# Changing the side chains of a minibinder against PemK

A lone arginine stands out among the glutamates and hydrophobic side chains of the binding site on our target, the growth inhibitor PemK from Enterococcaceae. Facing it is a helical minibinder of 74 residues. Every structure and binding effect described here is computed, not measured.

Target sequence: MANRYTEEENNDMRNFKKGDVFMIDFPQGKGGFVMQGVHRGVVLYDCTFPRKTVIAAPITSLYNGSNVRKNTISTDVILPDTESYLDKESILKMEQLNCVNRSALGEKKGKLSPEYIAELELSLIEVLQLEDAIEAIIQDRLQQIVEQSEEDLA

Starting binder: DREDVARFLDELRRRFLRRKGRVPETISRAEAKLRLAAFLEYALDEVRESRADRRFRIRVYFVMLRLIDALERN

The predicted pose of the binder on its target:
């Protein structure tokens, strides 16, 4: 079996950025509905050396081997072929985000455009059900603006 | 989808302006900020009470955050 990691990957001082697309060896042996093994995946936050773990989500094709469109859920990000690096429409399965060893990241395939990085951010908030926290942040920042603006008028 | 958020906020802006009355011809920067903040507080309450799905609400919140960022930079 060919070594999954190049010499460069074995000297692994790489920094990873949110939206980077890599071949990633997702953990095996879980069974069921979780994607396992080598798939394209997207790094979900900036990871600098010497951090040893990466959080990523897997990509799968939108159409199966019989050319039937797969079912999707609200947290999926549908990627056009220009963004998936599979030369076909794909699904970024955000609900399957996973922590992997940095050594599981193989070849870099590309990076999502800013548009699709924004979409994955919206999906991540939905996956983790962070709406109430975002609302509270908005309320707090608005109150600060009001207090400062009232001081400026006085 | 993006147009849906803009349409939703435009409708809320129209409702807010009917409620608060016309903007004076001249206002200070601080007064303009207070009016925009009041609108965003109103919009936040309306989003909370809406029957909009989770993803749409999150998109509206992101637009609100961008507007807040702009106010804070000013």
């Amino acid at each position: 079996m060919a070594n999954r990691y190049t010499e460069e990957e074995n000297n692994d001082m790489r920094n990873f950025k949110k939206g980077d697309v890599f071949m990633i060896d997702f953990p095996q042996g879980k069974g069921g509905f979780v994607m396992q093994g080598v798939h394209r995946g997207v790094v979900l936050y900036d990871c600098t050396f010497p951090r040893k773990t990466v959080i990523a989500a897997p990509i799968t094709s939108l159409y199966n081997g019989s050319n039937v469109r797969k079912n999707t859920i609200s947290t999926d990000v549908i990627l056009p072929d220009t963004e998936s690096y599979l030369d076909k429409e794909s699904i970024l399965k955000m609900e399957q985000l996973n922590c992997v060893n940095r050594s599981a990241l193989g070849e870099k395939k590309g990076k999502l455009s800013p548009e699709y990085i924004a979409e994955l951010e919206l999906s991540l908030i939905e996956v983790l059900q962070l709406e109430d926290a975002i609302e509270a942040i908005i309320q707090d920042r608005l109150q600060q603006i009001v207090e400062q603006s009232e001081e400026d008028l006085a | 989808d993006r147009e849906d958020v803009a349409r939703f906020l435009d409708e809320l802006r129209r409702r807010f302006l009917r409620r608060k009355g016309r903007v004076p011809e001249t206002i200070s920067r601080a007064e303009a900020k207070l009016r925009l903040a009041a609108f965003l507080e109103y919009a936040l309450d309306e989003v909370r009470e809406s029957r909009a799905d989770r993803r749409f609400r999150i998109r509206v919140y992101f637009v609100m955050l961008r507007l807040i960022d702009a106010l804070e930079r000013n």

The binder's helix 2 lies along the target from Glu135 to Leu153. Its helix 3 runs from the acidic patch around target Glu119 and Glu126, past Ile138, to that lone arginine, Arg141. Throughout, residues mentioned with a number of 74 or higher belong to the target, and the rest to the binder. Each design is made from the baseline, meaning the best design so far, and is compared with it.

## R57K

With R57K, predicted binding goes up. Position 57, on binder helix 3, has no lasting contact with the target as either arginine or lysine.

The differences appear elsewhere in the binder. Arg54 and Arg55 gain hydrogen bonds to the backbone of target Glu126 and Glu119, respectively, and Arg48 settles against Glu135, while Arg54 stops packing against Glu131. The benefit may therefore be indirect. R57K is carried forward into the baseline.

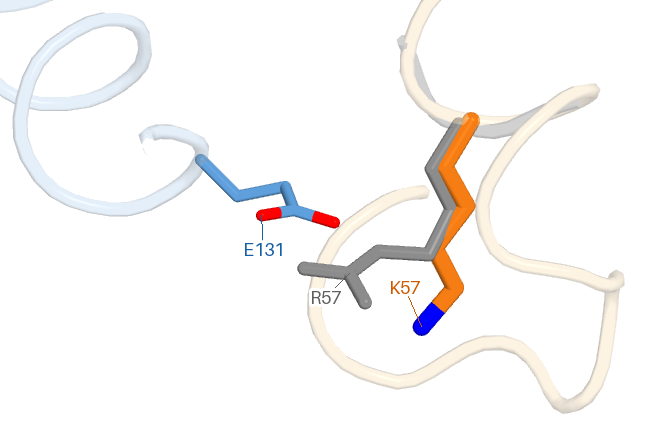
R57K and target Glu131, with the old side chain in gray, the new one in orange and the target in blue. In every panel, a dashed line is a polar contact in that particular model; only those that persist from model to model count as bonds in the text.

## F62L and D69A

Predicted affinity after F62L and D69A stands above that of the baseline. On helix 3, Leu62 rests against target Leu122 and Ile125 just as the phenylalanine did. Ala69 gives up the aspartate's salt bridge and only grazes target Arg141.

Leucine may fit that aliphatic surface more comfortably, and binder Glu72 still supplies a partner for Arg141, but neither change can be credited alone. Both join R57K in the baseline.

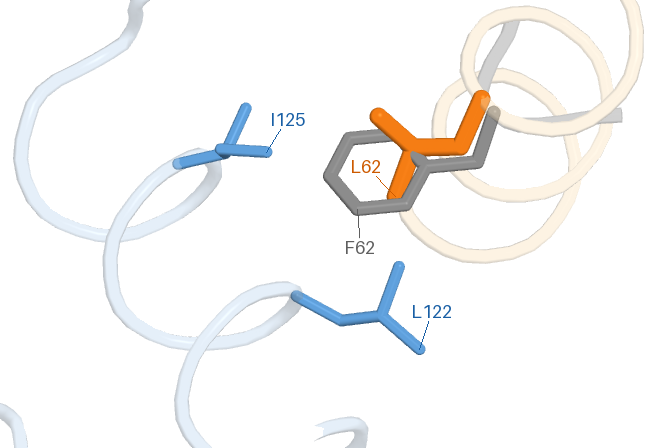
F62L beside target Leu122 and Ile125.

## I58R

Engineered into the baseline, I58R is predicted to loosen binding greatly. Ile58, on helix 3, nestles among target Leu122, Ile125, Glu126 and Glu131. Arginine forms salt bridges with the glutamates but loses Leu122. Binder Arg54 also lets go of Glu126, and Leu44 of Glu135.

The likely lesson is that new charge pairs cannot repay the disruption of a snug hydrophobic fit. The baseline keeps Ile58.

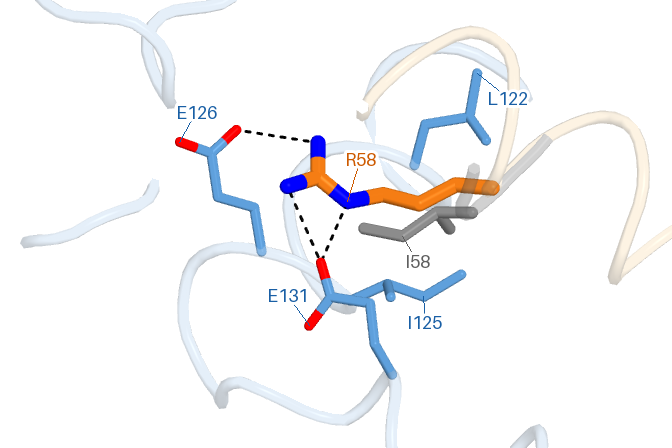
I58R among target Leu122, Ile125, Glu126 and Glu131.

## K33Y

The modelled interaction of the K33Y variant keeps roughly the strength of the baseline. Lys33, on helix 2, only brushes target Ser149, and tyrosine is similarly tentative with Ile145 and Ser149. A large ring seems to offer little where it cannot settle onto the surface, and the change is not kept.

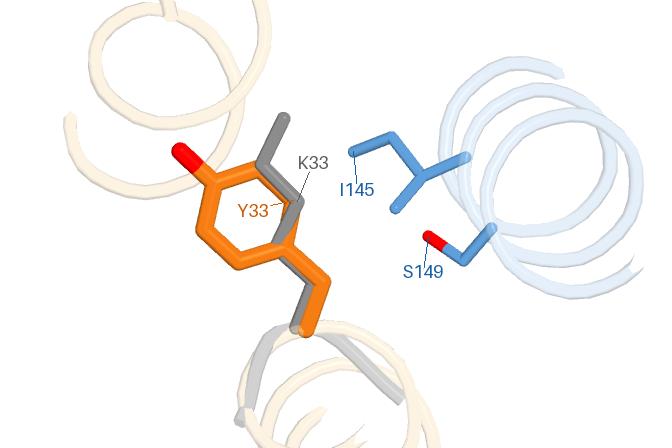
K33Y with target Ile145 and Ser149.

## K33A and R59L

For the binder carrying K33A and R59L, computed association is disfavored relative to the baseline. Ala33 stays at the fringe, near target Ile145 and Ser149. On helix 3, Leu59 retains the arginine's contact with target Leu122 but cannot form its salt bridge to Glu119.

Removing positive charge near an acidic target is a plausible cost, although the effects of the two changes cannot be separated. Neither is kept.

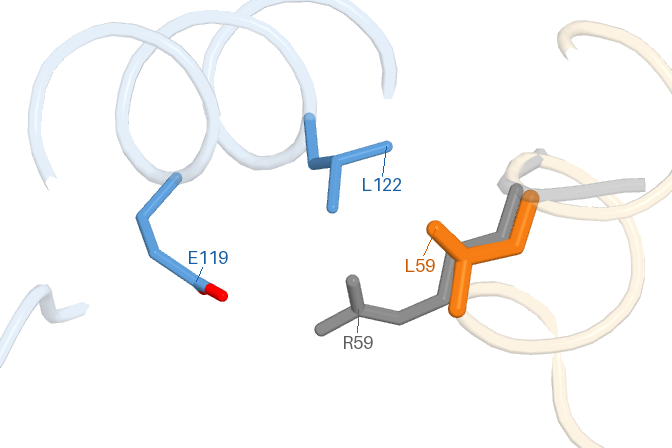
R59L beside target Glu119 and Leu122.

## A37V

With A37V, predicted binding more or less stays put. Ala37, on helix 2, scarcely reaches target Leu142, Ile145 and Val146, whereas valine sits firmly against them. Meanwhile, binder Glu41 loses its contact with Leu142, so the gain and the loss may cancel. Ala37 remains.

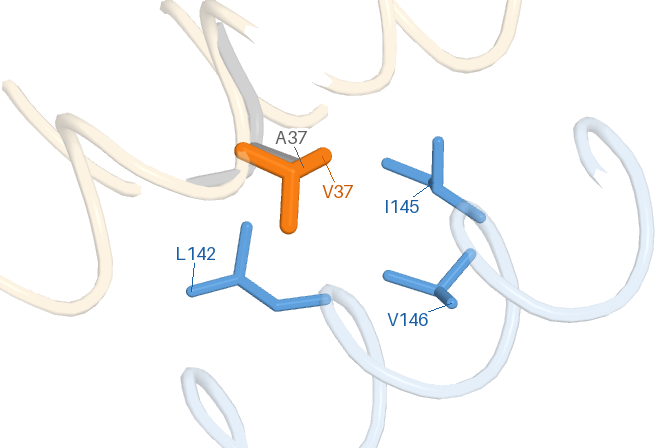
A37V with target Leu142, Ile145 and Val146.

## A69P

Affinity after A69P is expected to fall below that of the baseline. Alanine and proline both merely skim target Arg141, so the contacts do not explain the drop. Proline lacks the amide hydrogen used in helical hydrogen bonding and probably strains the end of helix 3. The baseline keeps Ala69.

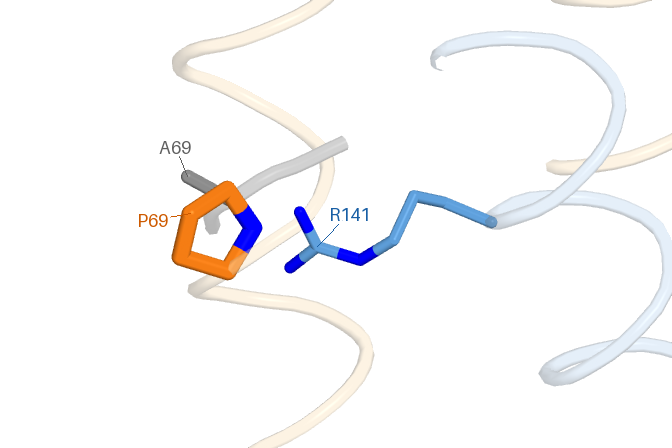
A69P with target Arg141.

## A37L and Y61R

Introduced together, A37L and Y61R sharply loosen predicted binding. Tyr61, on helix 3, lies across target Glu131, Ile134, Glu135 and Ile138 and hydrogen-bonds to Glu135. Arginine retains only the isoleucines, despite its complementary charge.

Leu37 presses on target Ile145 and Val146, while binder Ala30 loses Ser149 and Leu153, and Leu34 loses Val146. The bulkier leucine may lever helix 2 away, the missing ring may hollow out the interface, or both. The pair is discarded.

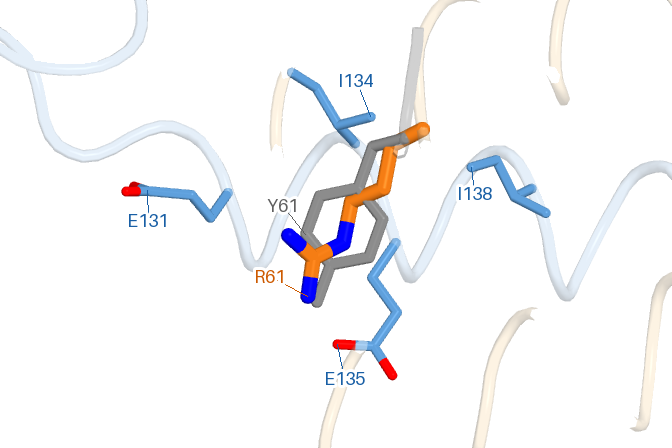
Y61R among target Glu131, Ile134, Glu135 and Ile138.

## R54W

The R54W variant's predicted interaction loses strength against the baseline. Arg54, on helix 3, holds the backbone of target Glu126 and forms a salt bridge with Glu131. Tryptophan lies against Ile125 and Glu126 and hydrogen-bonds to the latter, but the salt bridge is gone.

Binder Ile58 also slips off Glu126, and Tyr61 off Glu131. A flexible cation appears to suit this acidic spot better than a bulky ring, and Arg54 stays.

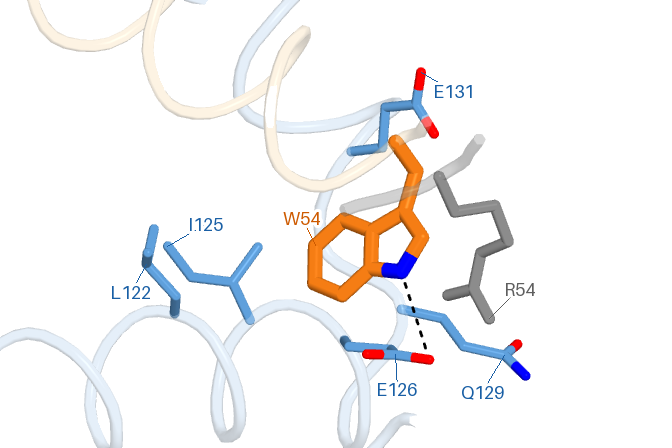
R54W with target Leu122, Ile125, Glu126, Gln129 and Glu131.

## Y61P

For the binder carrying Y61P, modelled association is less favorable than for the baseline. Proline hardly reaches target Ile134 and Ile138, and the tyrosine's contacts with Glu131 and Glu135 vanish. Binder Arg54 gains a salt bridge to Glu126, but Arg48 leaves Glu135, and Arg55 loses hydrogen bonds to Glu119 and Ser123.

Lost coverage and a disturbed helix could both contribute. The baseline keeps Tyr61.

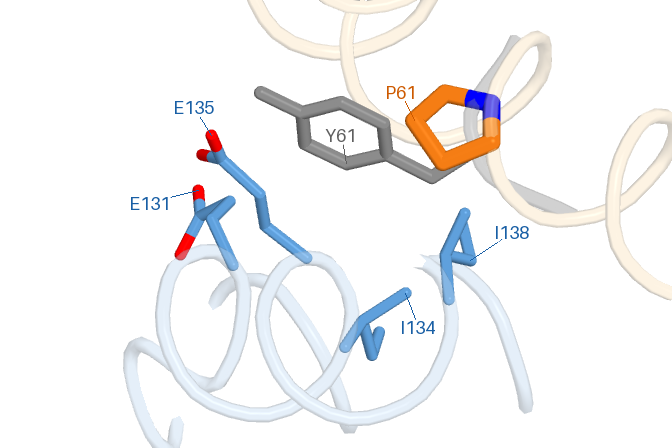
Y61P with target Glu131, Ile134, Glu135 and Ile138.

## R55E

With R55E, predicted binding goes down. Arg55, on helix 3, forms salt bridges with target Glu119 and Glu126, and hydrogen bonds with Ser123 and the backbone of Ser74 and Glu119. Glutamate preserves only the packing against Leu122 and brings a negative charge close to Glu119.

Losing the polar network probably matters, with repulsion possibly adding to the cost. The change is dropped.

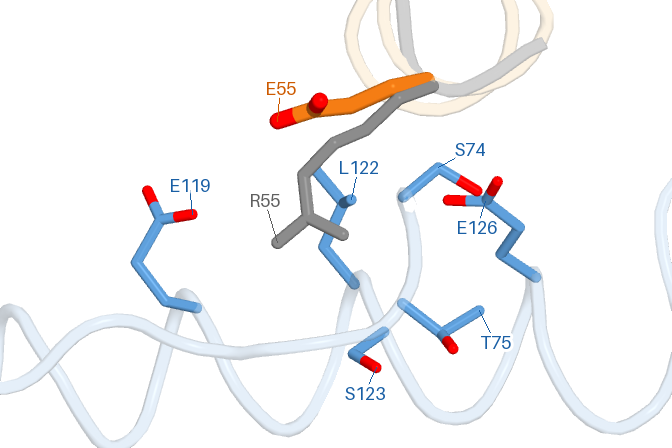
R55E among target Ser74, Thr75, Glu119, Leu122, Ser123 and Glu126.

## E31R

Computed affinity after E31R stands about level with that of the baseline. Glu31, on helix 2, makes glancing contact with target Leu153, and arginine leans on it more fully. Neither forms a salt bridge, which may be why this edge of the interface tolerates a charge reversal. Glu31 remains.

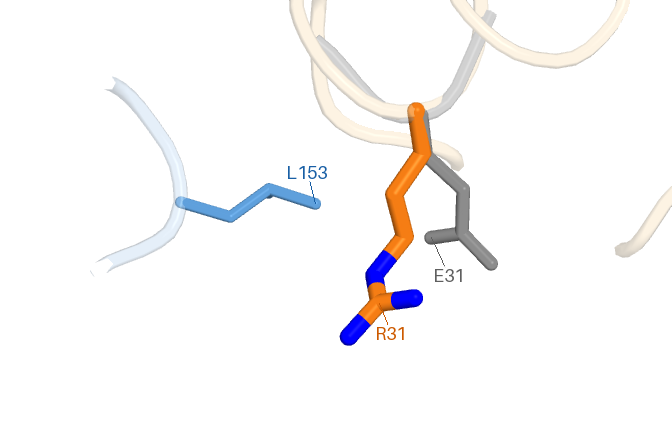
E31R beside target Leu153.

## E41L

Built into the baseline, E41L roughly preserves predicted binding. Both side chains at this helix 2 position rest on target Leu142. Binder Ala37 gains contact with Ile145, while Ala30 loses Ser149 and Arg55 loses its hydrogen bond to Ser74.

The carbon portion of glutamate may already provide the packing available here. The change is not adopted.

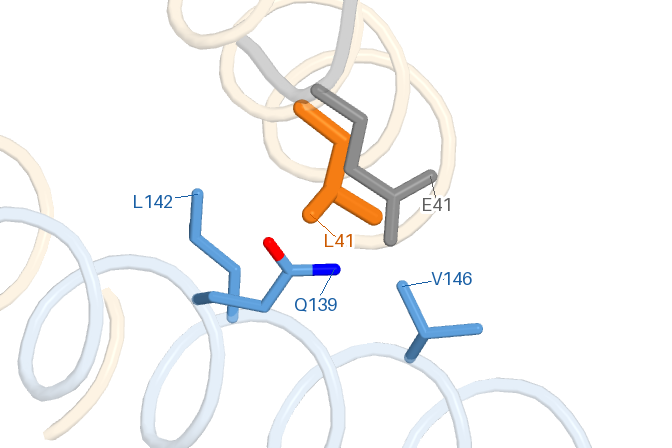
E41L with target Gln139, Leu142 and Val146.

## L34A and I68D

The variant with L34A and I68D is predicted to interact far more weakly than the baseline. Beforehand, Leu34 on helix 2 covers target Val146, Ser149 and Glu150, and Ile68 on helix 3 fits against Ile138, Arg141 and Leu142. Afterward, the binder cannot be placed reliably, so its new contacts are unknown.

Alanine removes hydrophobic bulk, and aspartate would put charge against a largely nonpolar surface. Either could be responsible, and both are discarded.

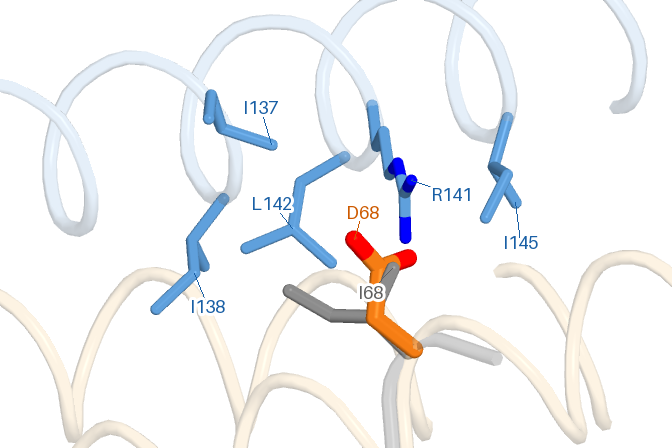
I68D with target Ile137, Ile138, Arg141, Leu142 and Ile145.

## R48K and R59K

For the binder carrying R48K and R59K, predicted association is about on par with the baseline. Lys48, on helix 2, lies against target Glu135 as the arginine did. Lys59 retains Leu122 but loses the salt bridge to Glu119, and binder Arg55 releases the backbone of Ser74.

The salt bridge from position 59 thus looks dispensable, at least while the positive charge remains. Its loss alone is unlikely to explain the design with K33A and R59L. Both arginines stay.

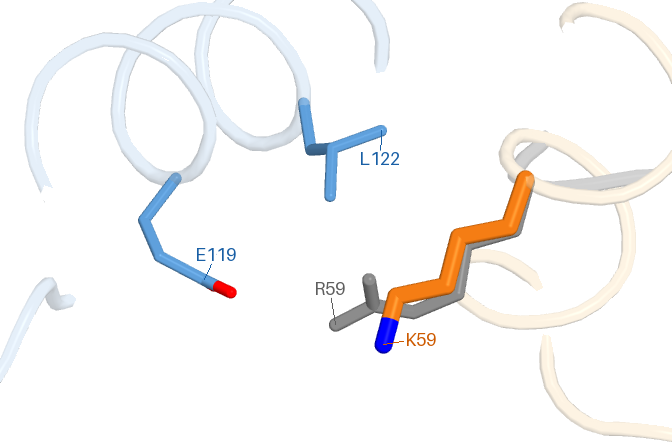
R59K beside target Glu119 and Leu122.

## E41Y

With E41Y, modelled binding stays about where it is. Tyrosine maintains the glutamate's contact with target Leu142 and adds hydrogen bonds to the side chain and backbone of Gln143. Such bonds replace ones made with water, which may explain why they bring no clear gain. The baseline keeps Glu41.

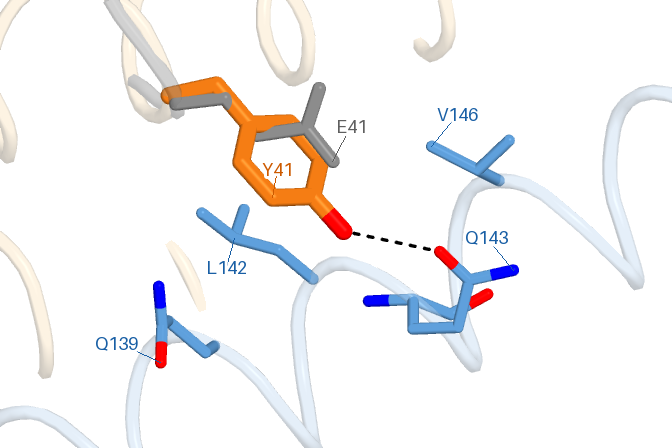
E41Y with target Gln139, Leu142, Gln143 and Val146.

## K33Q and R55L

Predicted affinity after K33Q and R55L stands below that of the baseline. Gln33 turns a faint contact with target Ser149 into a hydrogen bond. Leu55 still meets Leu122 but forfeits the arginine's polar links to Ser74, Glu119, Ser123 and Glu126.

Given the results for K33Y and R55E, position 55 is the likelier cause, though this design does not isolate it. Neither change is kept.

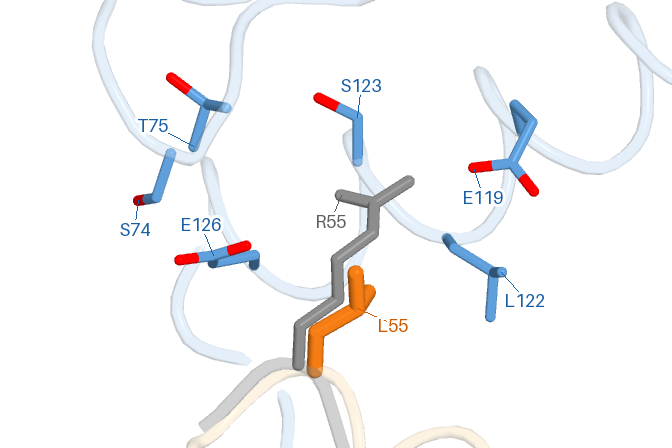
R55L among target Ser74, Thr75, Glu119, Leu122, Ser123 and Glu126.

## R48A and K57R

The computed interaction of the variant with R48A and K57R loses strength against the baseline. Ala48 falls almost out of reach of target Glu135, and binder Tyr61 loses its hold on Glu131 and Glu135. Position 57 again makes no persistent target contact.

A long side chain at 48 may help seat Tyr61, but K57R also undoes an earlier predicted gain, so the cause is uncertain. The baseline is unchanged.

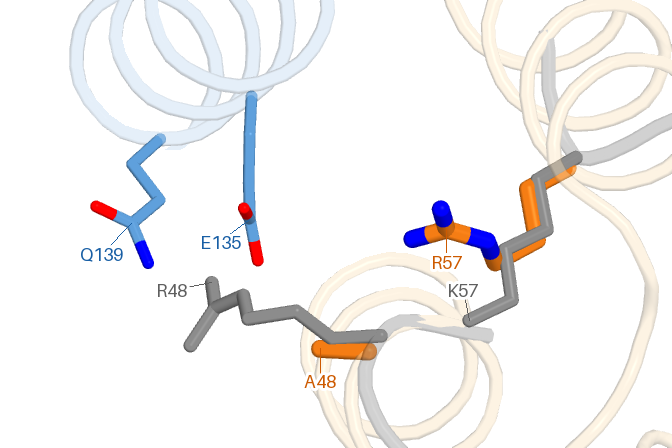
R48A and K57R with target Glu135 and Gln139.

## The resulting binder

The best design overall carries R57K, F62L and D69A, and its predicted binding is far better than that of the starting binder. Its interface is modelled with confidence.

Final sequence: DREDVARFLDELRRRFLRRKGRVPETISRAEAKLRLAAFLEYALDEVRESRADRRFKIRVYLVMLRLIAALERN

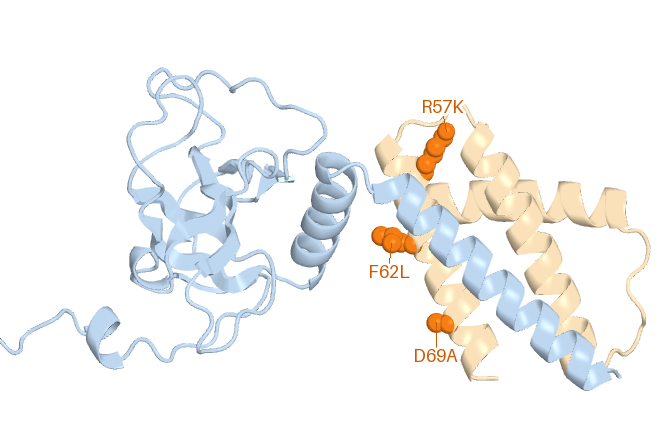
The whole final complex, with PemK in pale blue, the binder in pale orange and the side chains that differ from the start as orange spheres.

## What PemK wants from a binder

At the acidic patch of target Glu119, Glu126 and Glu131, the predictions favor long, positive side chains: arginine at binder positions 54 and 55, and probably arginine or lysine at 59. Beside them, they favor aliphatic Ile58 and Leu62 against target Leu122 and Ile125, with Leu62 assessed only alongside Ala69. Lysine is preferred to arginine at 57, apparently for indirect reasons.

In the middle of the site, the models favor Tyr61, whose ring covers target Ile134 and Ile138 while it hydrogen-bonds to Glu135, perhaps helped by arginine or lysine at 48. Binder Leu34, Leu40, Leu44, Met64, Leu65, Ile68 and Leu71 continue the hydrophobic face, and Glu72 pairs with target Arg141, although none of these is tested alone.

The predictions argue against proline in helix 3, arginine at 58, loss of the cations at 54 and 55, and stripping hydrophobic side chains from 34 and 68 together. Positions 31, 33 and 41 tolerate the single changes tried, and 37 accepts valine, but extra contacts there bring no clear predicted gain.